# Design review: a minibinder against a bacterial cupin domain-containing protein

Target sequence: MLMSIENVTKIEKGQGQVVVPVWNEGTASEDWKETEFRSFQNKTGSLFGGTWQGSPGRLVLEAYPYNEICVMLTGHVALVDSDGGRKDFKAGESFFVPKGFSGVWLTIEESSKIFIAVEND

Starting minibinder, 79 residues: SPLTEEEIREEIREYFELILRRVAAGNGRFSFPIIIQQAINYLQDNFGDSELAQEFVEFIATANKEEFVARLEAFVESQ

A model of the two together, with the target as the first chain:
Amino acid sequence: MLMSIENVTKIEKGQGQVVVPVWNEGTASEDWKETEFRSFQNKTGSLFGGTWQGSPGRLVLEAYPYNEICVMLTGHVALVDSDGGRKDFKAGESFFVPKGFSGVWLTIEESSKIFIAVEND
Amino acid sequence: SPLTEEEIREEIREYFELILRRVAAGNGRFSFPIIIQQAINYLQDNFGDSELAQEFVEFIATANKEEFVARLEAFVESQ
């Protein structure tokens, strides 16, 4: 199937399929709130993305199943590994979370990002 | 050129392996309702003329999680 201009998708904050993830008990802090706005994917959905917004909170990442690119639009997040190593990212910064990462995602303040997640290696 | 029946079966098999991994992960980025709708869309969009795909669409539309997993596992393992 040939792709055309109709398949070229603008990534806009708040546009796309609304997904509110639901985590197993103990994975997300009680104050954890987030929304994904998924606006594109490949044929199988093994690559998908859009925008995300979140409120302050904490999410456990255990052998993260995605290679994920995050481009911060607003706010402040941090990733903390199991040894306590920490990296913070603010608006205008971009980062890569590798598949298999174990640790914690902290949303430090109200935040938004563009994300691209890839499930397959 | 059009895919053969065997090529369609193999593509569906590979897709179902991905879907089964999403169900097994059990996390919230792929809730069961989302997985169901994505599977139906994938089969219809890519293999809408296939009897095999149509049979799976009809099954998936009414299956609970246990039935869904069992049927897809049986198909994947039979290949």
């Amino acid at each position: 199937m040939l792709m055309s201009i109709e398949n070229v998708t603008k990534i806009e904050k708040g546009q796309g399929q609304v997904v509110v993830p639901v985590w197993n008990e103990g994975t997300a802090s009680e104050d954890w709130k987030e929304t994904e706005f998924r606006s594109f994917q490949n044929k199988t959905g093994s690559l998908f993305g859009g925008t995300w917004q979140g409120s302050p909170g904490r999410l456990v990442l255990e052998a993260y199943p995605y290679n994920e690119i995050c481009v911060m639009l607003t706010g402040h997040v941090a990733l903390v590994d199991s040894d306590g190593g920490r990296k913070d990212f603010k608006a205008g910064e971009s980062f890569f979370v590798p598949k298999g990462f174990s640790g914690v995602w902290l949303t430090i303040e109200e935040s938004s990002k563009i994300f691209i997640a890839v499930e397959n290696d | 050129s059009p895919l053969t029946e065997e090529e369609i079966r193999e593509e569906i098999r590979e897709y179902f392996e991905l879907i089964l991994r999403r169900v097994a992960a059990g996390n919230g980025r792929f809730s069961f309702p989302i997985i169901i709708q994505q599977a139906i869309n994938y089969l219809q969009d890519n293999f809408g003329d296939s009897e095999l795909a149509q049979e799976f669409v009809e099954f998936i539309a009414t299956a609970n999680k246990e039935e869904f997993v069992a049927r897809l596992e049986a198909f994947v393992e039979s290949q």

The site spanned strands and loops of the target. A binder loop met an aromatic patch formed by target W23, F48, Y64 and Y66. There, binder G28 made a backbone hydrogen bond with target V22, and binder R29 formed salt bridges with target E36 and E68. The binder's first two helices lay against the target loop carrying K43 and T44, with binder E11 and R22 pairing with target K43 and E119, respectively.

All structures and binding effects here are a prediction model's presumably sensible estimates, and none was measured.

## 1. N27H

The N27H mutant was predicted to bind better than the start and became the working design. In the binder loop, histidine kept asparagine's contact with target W23, reached P65 and Y66, and hydrogen-bonded to Y66. Its ring probably suited this aromatic surface better than a small amide did. Binder Q37 also gained a hydrogen bond to target Q17.

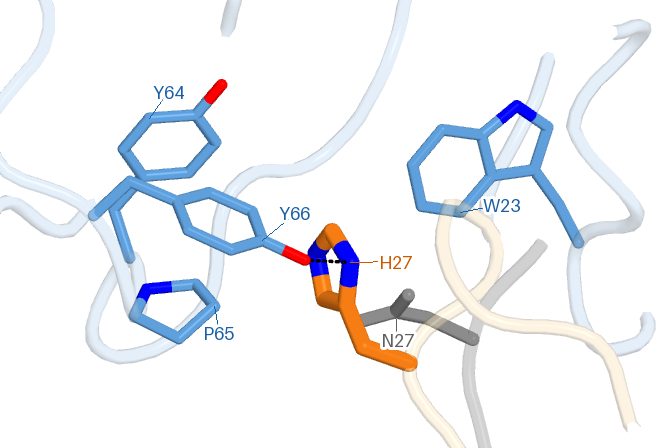
N27H, with the old side chain in gray, the new one in orange and target W23, Y64, P65 and Y66 in blue. Each close-up shows one of several predicted models, with close polar atoms joined by dashes; the text counts only contacts that most of the models share.

## 2. Y15L/G28F/F30I

With Y15L/G28F/F30I, the modelled interface deteriorated sharply, and the binder could not be placed reliably. Previously, binder Y15 had rested against target T44, binder G28 had bonded to the backbone of target V22, and binder F30 had met target F48 and Y66. Replacing the flexible glycine may have distorted the loop, although losing either aromatic ring could also have mattered.

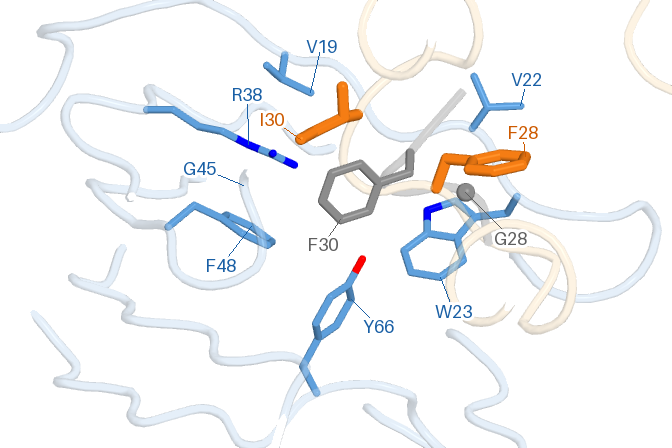
G28F and F30I, shown with target residues including V22, W23, F48 and Y66.

## 3. E6A

E6A left predicted binding essentially unchanged and was not kept. Neither side chain at this helix 1 position made a lasting contact with the target.

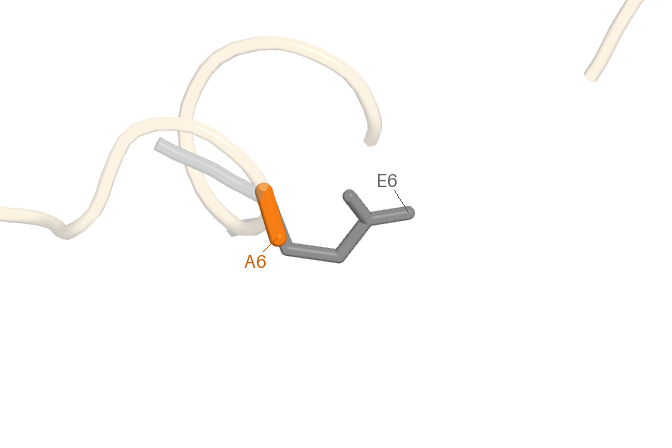
E6A, with no target residue close enough to be drawn.

## 4. A25I/Q37N/N46Y

A25I/Q37N/N46Y outperformed the working design in silico, and all three mutations were carried forward. On helix 1, I25 reached target P65, a nonpolar contact that alanine had lacked. On helix 2, the shorter N37 lost the hydrogen bond to target Q17, while Y46 lay against target K43 as asparagine had.

Binder H27 also shifted from target P65 and Y66 toward N24 and T27, bonding to the N24 backbone. The gain could not be assigned to any one mutation.

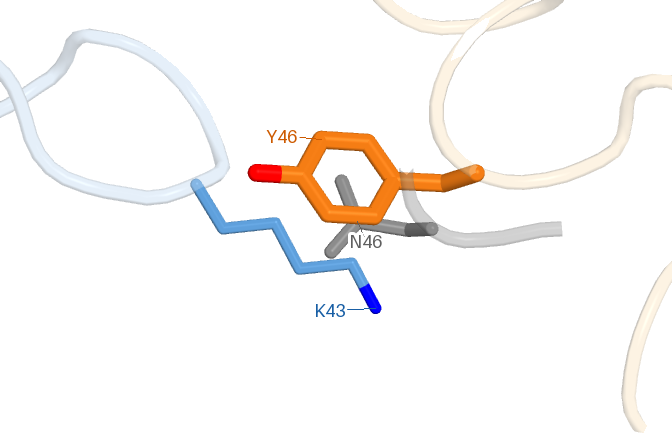
N46Y beside target K43.

## 5. L18N/I25L/S31Y

The L18N/I25L/S31Y mutant was expected to be a much weaker binder. On helix 1, L18 had brushed target T44, S46, E119 and N120, whereas asparagine grazed only T44. Binder L25 still met target P65, binder Y31 settled against target V22, and binder H27 swung back toward target P65 and Y66. Putting a polar residue in place of L18 may have disturbed local packing, but that mutation was not tested alone.

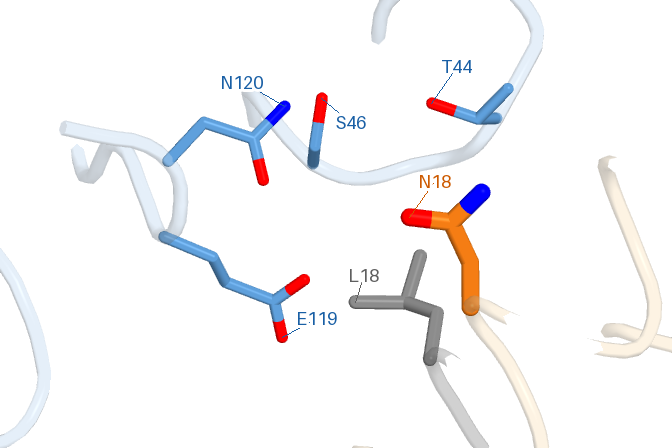
L18N with target T44, S46, E119 and N120.

## 6. H27N/I34F/Y46N

H27N/I34F/Y46N was predicted to bind far more weakly. Binder N27 stayed against target W23 and N24 but lost histidine's hydrogen bonds to N24 and its contact with T27. On helix 2, F34 made fuller contact with target V19, and N46 still touched target K43. Undoing two earlier mutations plausibly contributed, though the bulk of F34 could not be ruled out.

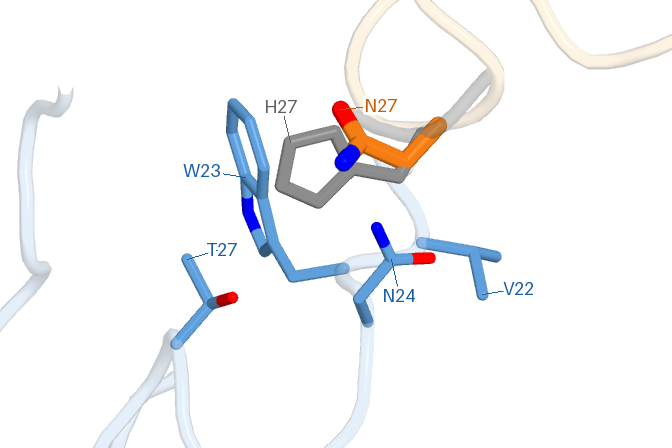
H27N with target V22, W23, N24 and T27.

## 7. V23L

V23L underperformed the working design in silico. Neither residue at this helix 1 position contacted the target steadily, so the effect was presumably indirect. Binder I25 lost target P65, and binder H27 left target N24 for P65 and Y66, suggesting that the larger side chain had nudged the helix end and adjoining loop.

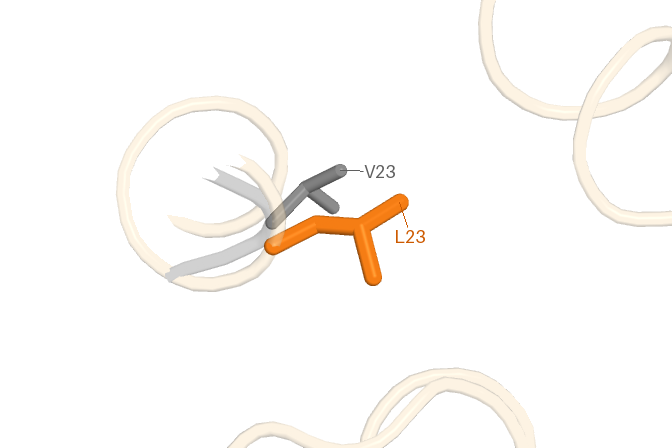
V23L, with no target residue near enough to appear.

## 8. H27N/Y46N/G48P

For H27N/Y46N/G48P, predicted binding was far worse. Binder N27 kept target W23 and hydrogen-bonded to Y66, but gave up N24 and T27. Binder N46 remained against target K43, and loop position 48 had no steady target contact before or after. Sharing both reversions with mutant 6 made that pair a likely cause, although proline could also have strained the backbone.

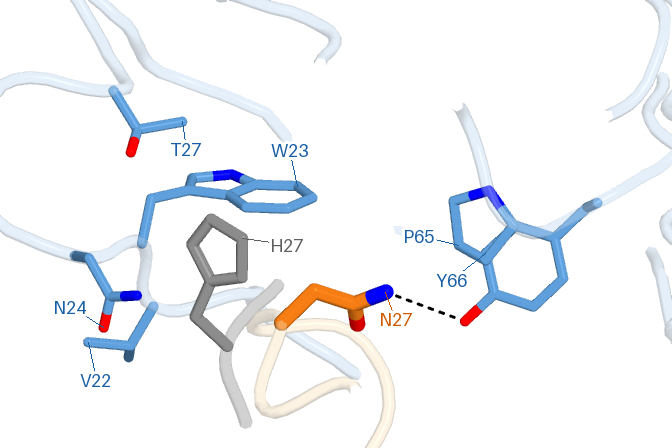
H27N with target V22, W23, N24, T27, P65 and Y66.

## 9. F47Y

The F47Y mutant was predicted to bind about as well as the working design and was set aside. Tyrosine on helix 2 added a hydrogen bond to target K43, where phenylalanine had made no steady contact. Such a bond may gain little when water can satisfy the same groups.

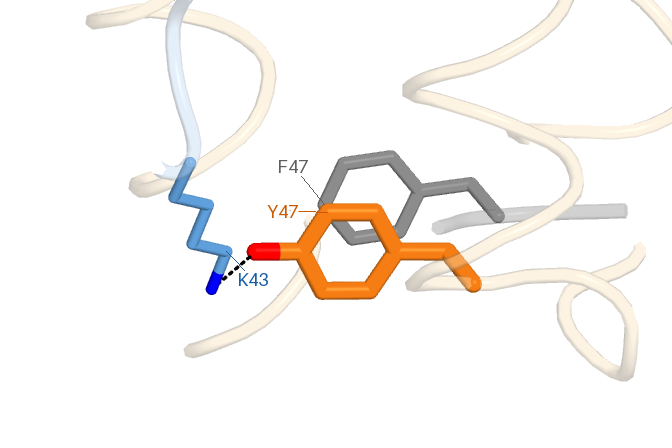
F47Y beside target K43.

## 10. I25N/Y46D/V57I

The modelled interface deteriorated greatly with I25N/Y46D/V57I. Binder N25 only skimmed target P65, and binder H27 again moved from target N24 and T27 to P65 and Y66. Binder D46 touched target K43 but formed no salt bridge, despite its opposite charge. Position 57 on helix 3 remained off the interface. The loss of nonpolar surface at positions 25 and 46 offered one plausible explanation.

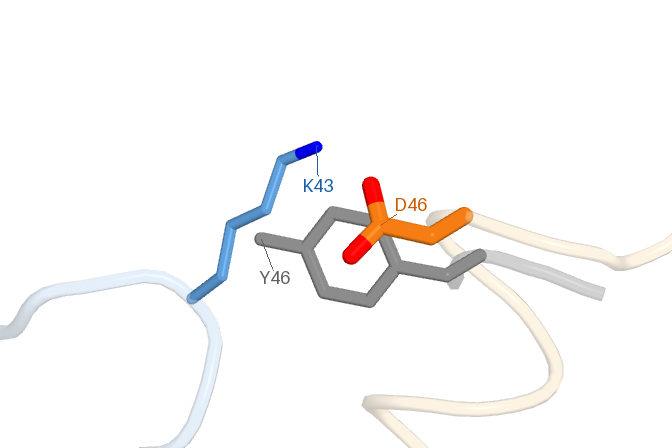
Y46D beside target K43.

## 11. S1P/F30Y/F47Y

S1P/F30Y/F47Y was predicted to bind more tightly and became the working design. In the binder loop, Y30 preserved phenylalanine's contacts with target P65 and Y66 and turned a simple contact with E119 into a hydrogen bond. Binder Y47 again bonded to target K43, while position 1 stayed out of contact.

A hydroxyl suits a carboxylate partner, and F47Y alone had been neutral. F30Y was never isolated, however, so the gain belonged to the combination.

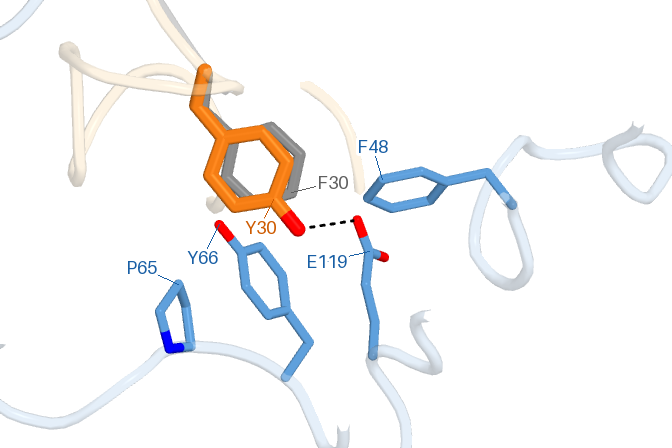
F30Y with target F48, P65, Y66 and E119.

## 12. R22L/G26N/Y46E

R22L/G26N/Y46E underperformed severely in silico, yielding no dependable complex. Leucine on helix 1 could not reproduce R22's salt bridge to target E119 or its hydrogen bond to the T44 backbone. The mutant also lost a loop glycine near target N24 and the ring beside target K43. Any of these losses could have contributed.

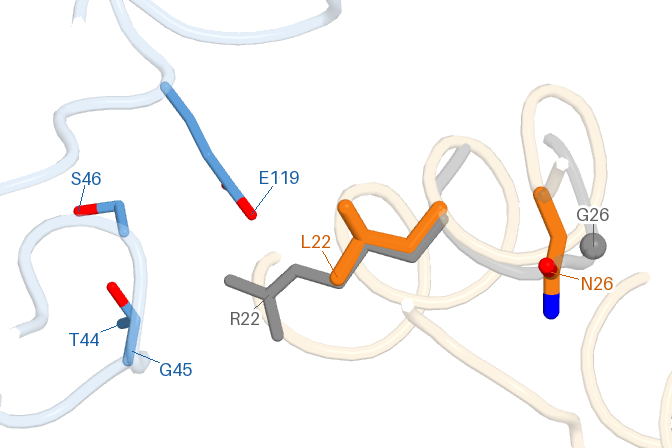
R22L and G26N laid onto the earlier design's pose, with target T44, G45, S46 and E119.

## 13. E11Q/Y15A/I34L

E11Q/Y15A/I34L was expected to be a far weaker binder, and its position on the target was uncertain. On helix 1, it removed the charge that had paired with target K43 and the ring that had covered T44. On helix 2, it reshaped the side chain facing target V19. Weakening two neighboring contacts on one target loop may have been especially costly.

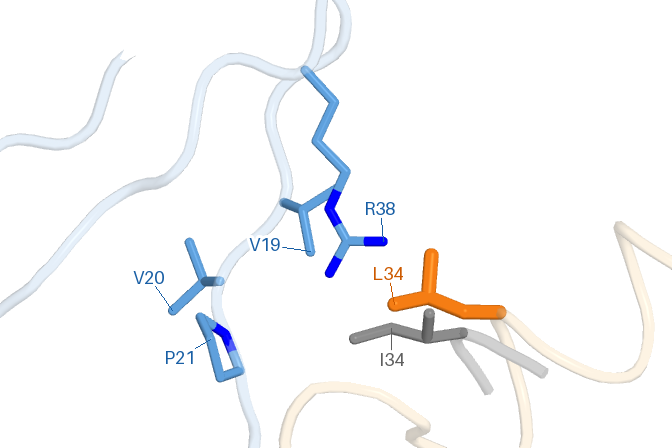
I34L with target V19, V20, P21 and R38.

## 14. Y30E/S31F/Q38Y

The Y30E/S31F/Q38Y mutant was predicted to bind much worse, with no trustworthy binding mode. In the earlier pose, binder E30 would have lacked the ring against target P65 and Y66 and brought a negative charge near E119. Binder S31 and Q38 had only grazed target V22 and R38, respectively, and whether larger rings fitted there remained unresolved.

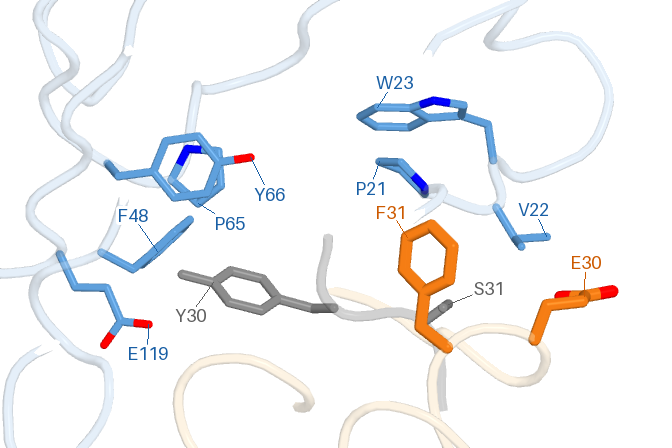
Y30E and S31F laid onto the earlier design's pose, with target residues including V22, P65, Y66 and E119.

## 15. E11D

With E11D, the design was predicted to bind more weakly. Aspartate kept the charge on helix 1, but the salt bridge to target K43 dwindled to a glancing contact. One methylene shorter than glutamate, it probably lacked the reach.

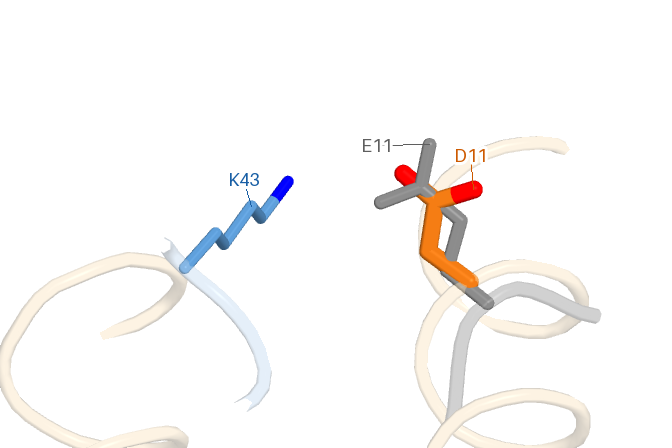
E11D beside target K43.

## 16. E11Q/H27Y/Y42H

The modelled interface deteriorated with E11Q/H27Y/Y42H. Binder Q11 replaced the salt bridge to target K43 with a hydrogen bond. Binder Y27 still met target W23 and N24 but lost T27, and bonded to the backbone of E62 instead of N24. On helix 2, H42 gained a bond to the backbone of target K43 but lost contact with T44. The new bonds apparently did not make up for what they replaced.

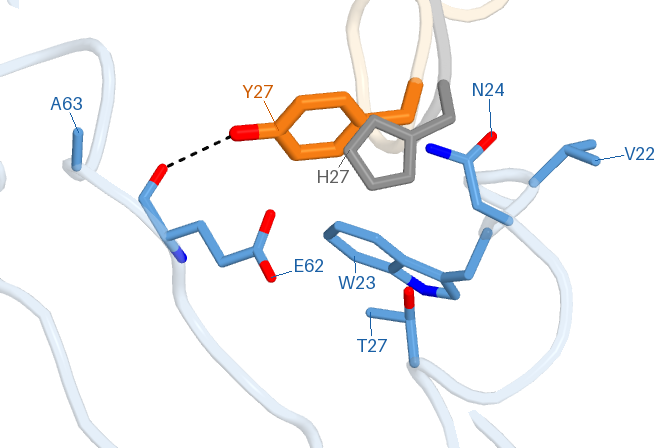
H27Y with target residues including W23, N24, T27 and E62.

## Final design and what the target wants

The best design was mutant 11, which carried S1P/A25I/N27H/F30Y/Q37N/N46Y/F47Y. It was predicted to bind far better than the start, and its interface was modelled with confidence.

Final sequence: PPLTEEEIREEIREYFELILRRVAIGHGRYSFPIIINQAINYLQDYYGDSELAQEFVEFIATANKEEFVARLEAFVESQ

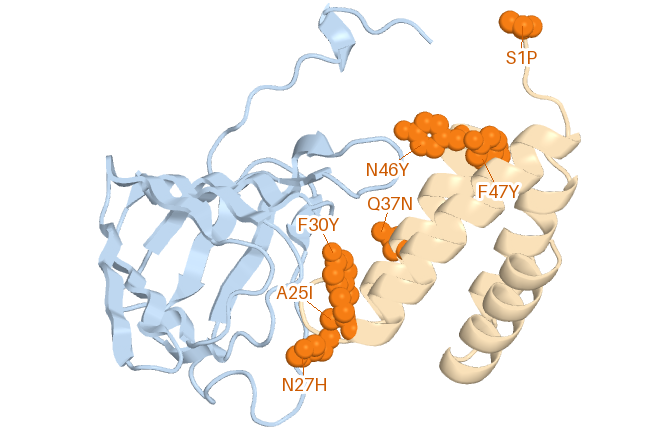
The final complex, with the target in pale blue, the binder in pale orange and side chains that differ from the start as orange spheres.

At the aromatic patch, the predictions favored histidine at binder position 27, against target W23, N24 and T27. N27H was the only mutation that helped when tested alone. With less direct support, they favored a nonpolar residue at binder position 25 for target P65, and tyrosine at 30 for target P65, Y66 and E119. Binder G28 supplied a backbone bond to target V22, while binder R29, which was never mutated, paired with target E36 and E68.

Around target K43 and T44, the predictions favored a long acidic side chain at binder position 11, alongside Y15, L18, Y42 and Y46. Either phenylalanine or tyrosine served at 47. Binder R22 opposite target E119, and binder I34 against target V19, completed the interface. Apart from positions 11 and 47, these preferences rested on combined mutations.

The predictions argued against shortening binder E11 or enlarging binder V23 to leucine. More tentatively, they also disfavored replacing the binder's loop glycines at 26 and 28, removing the charge at 22, or exchanging its interface rings for small or acidic side chains.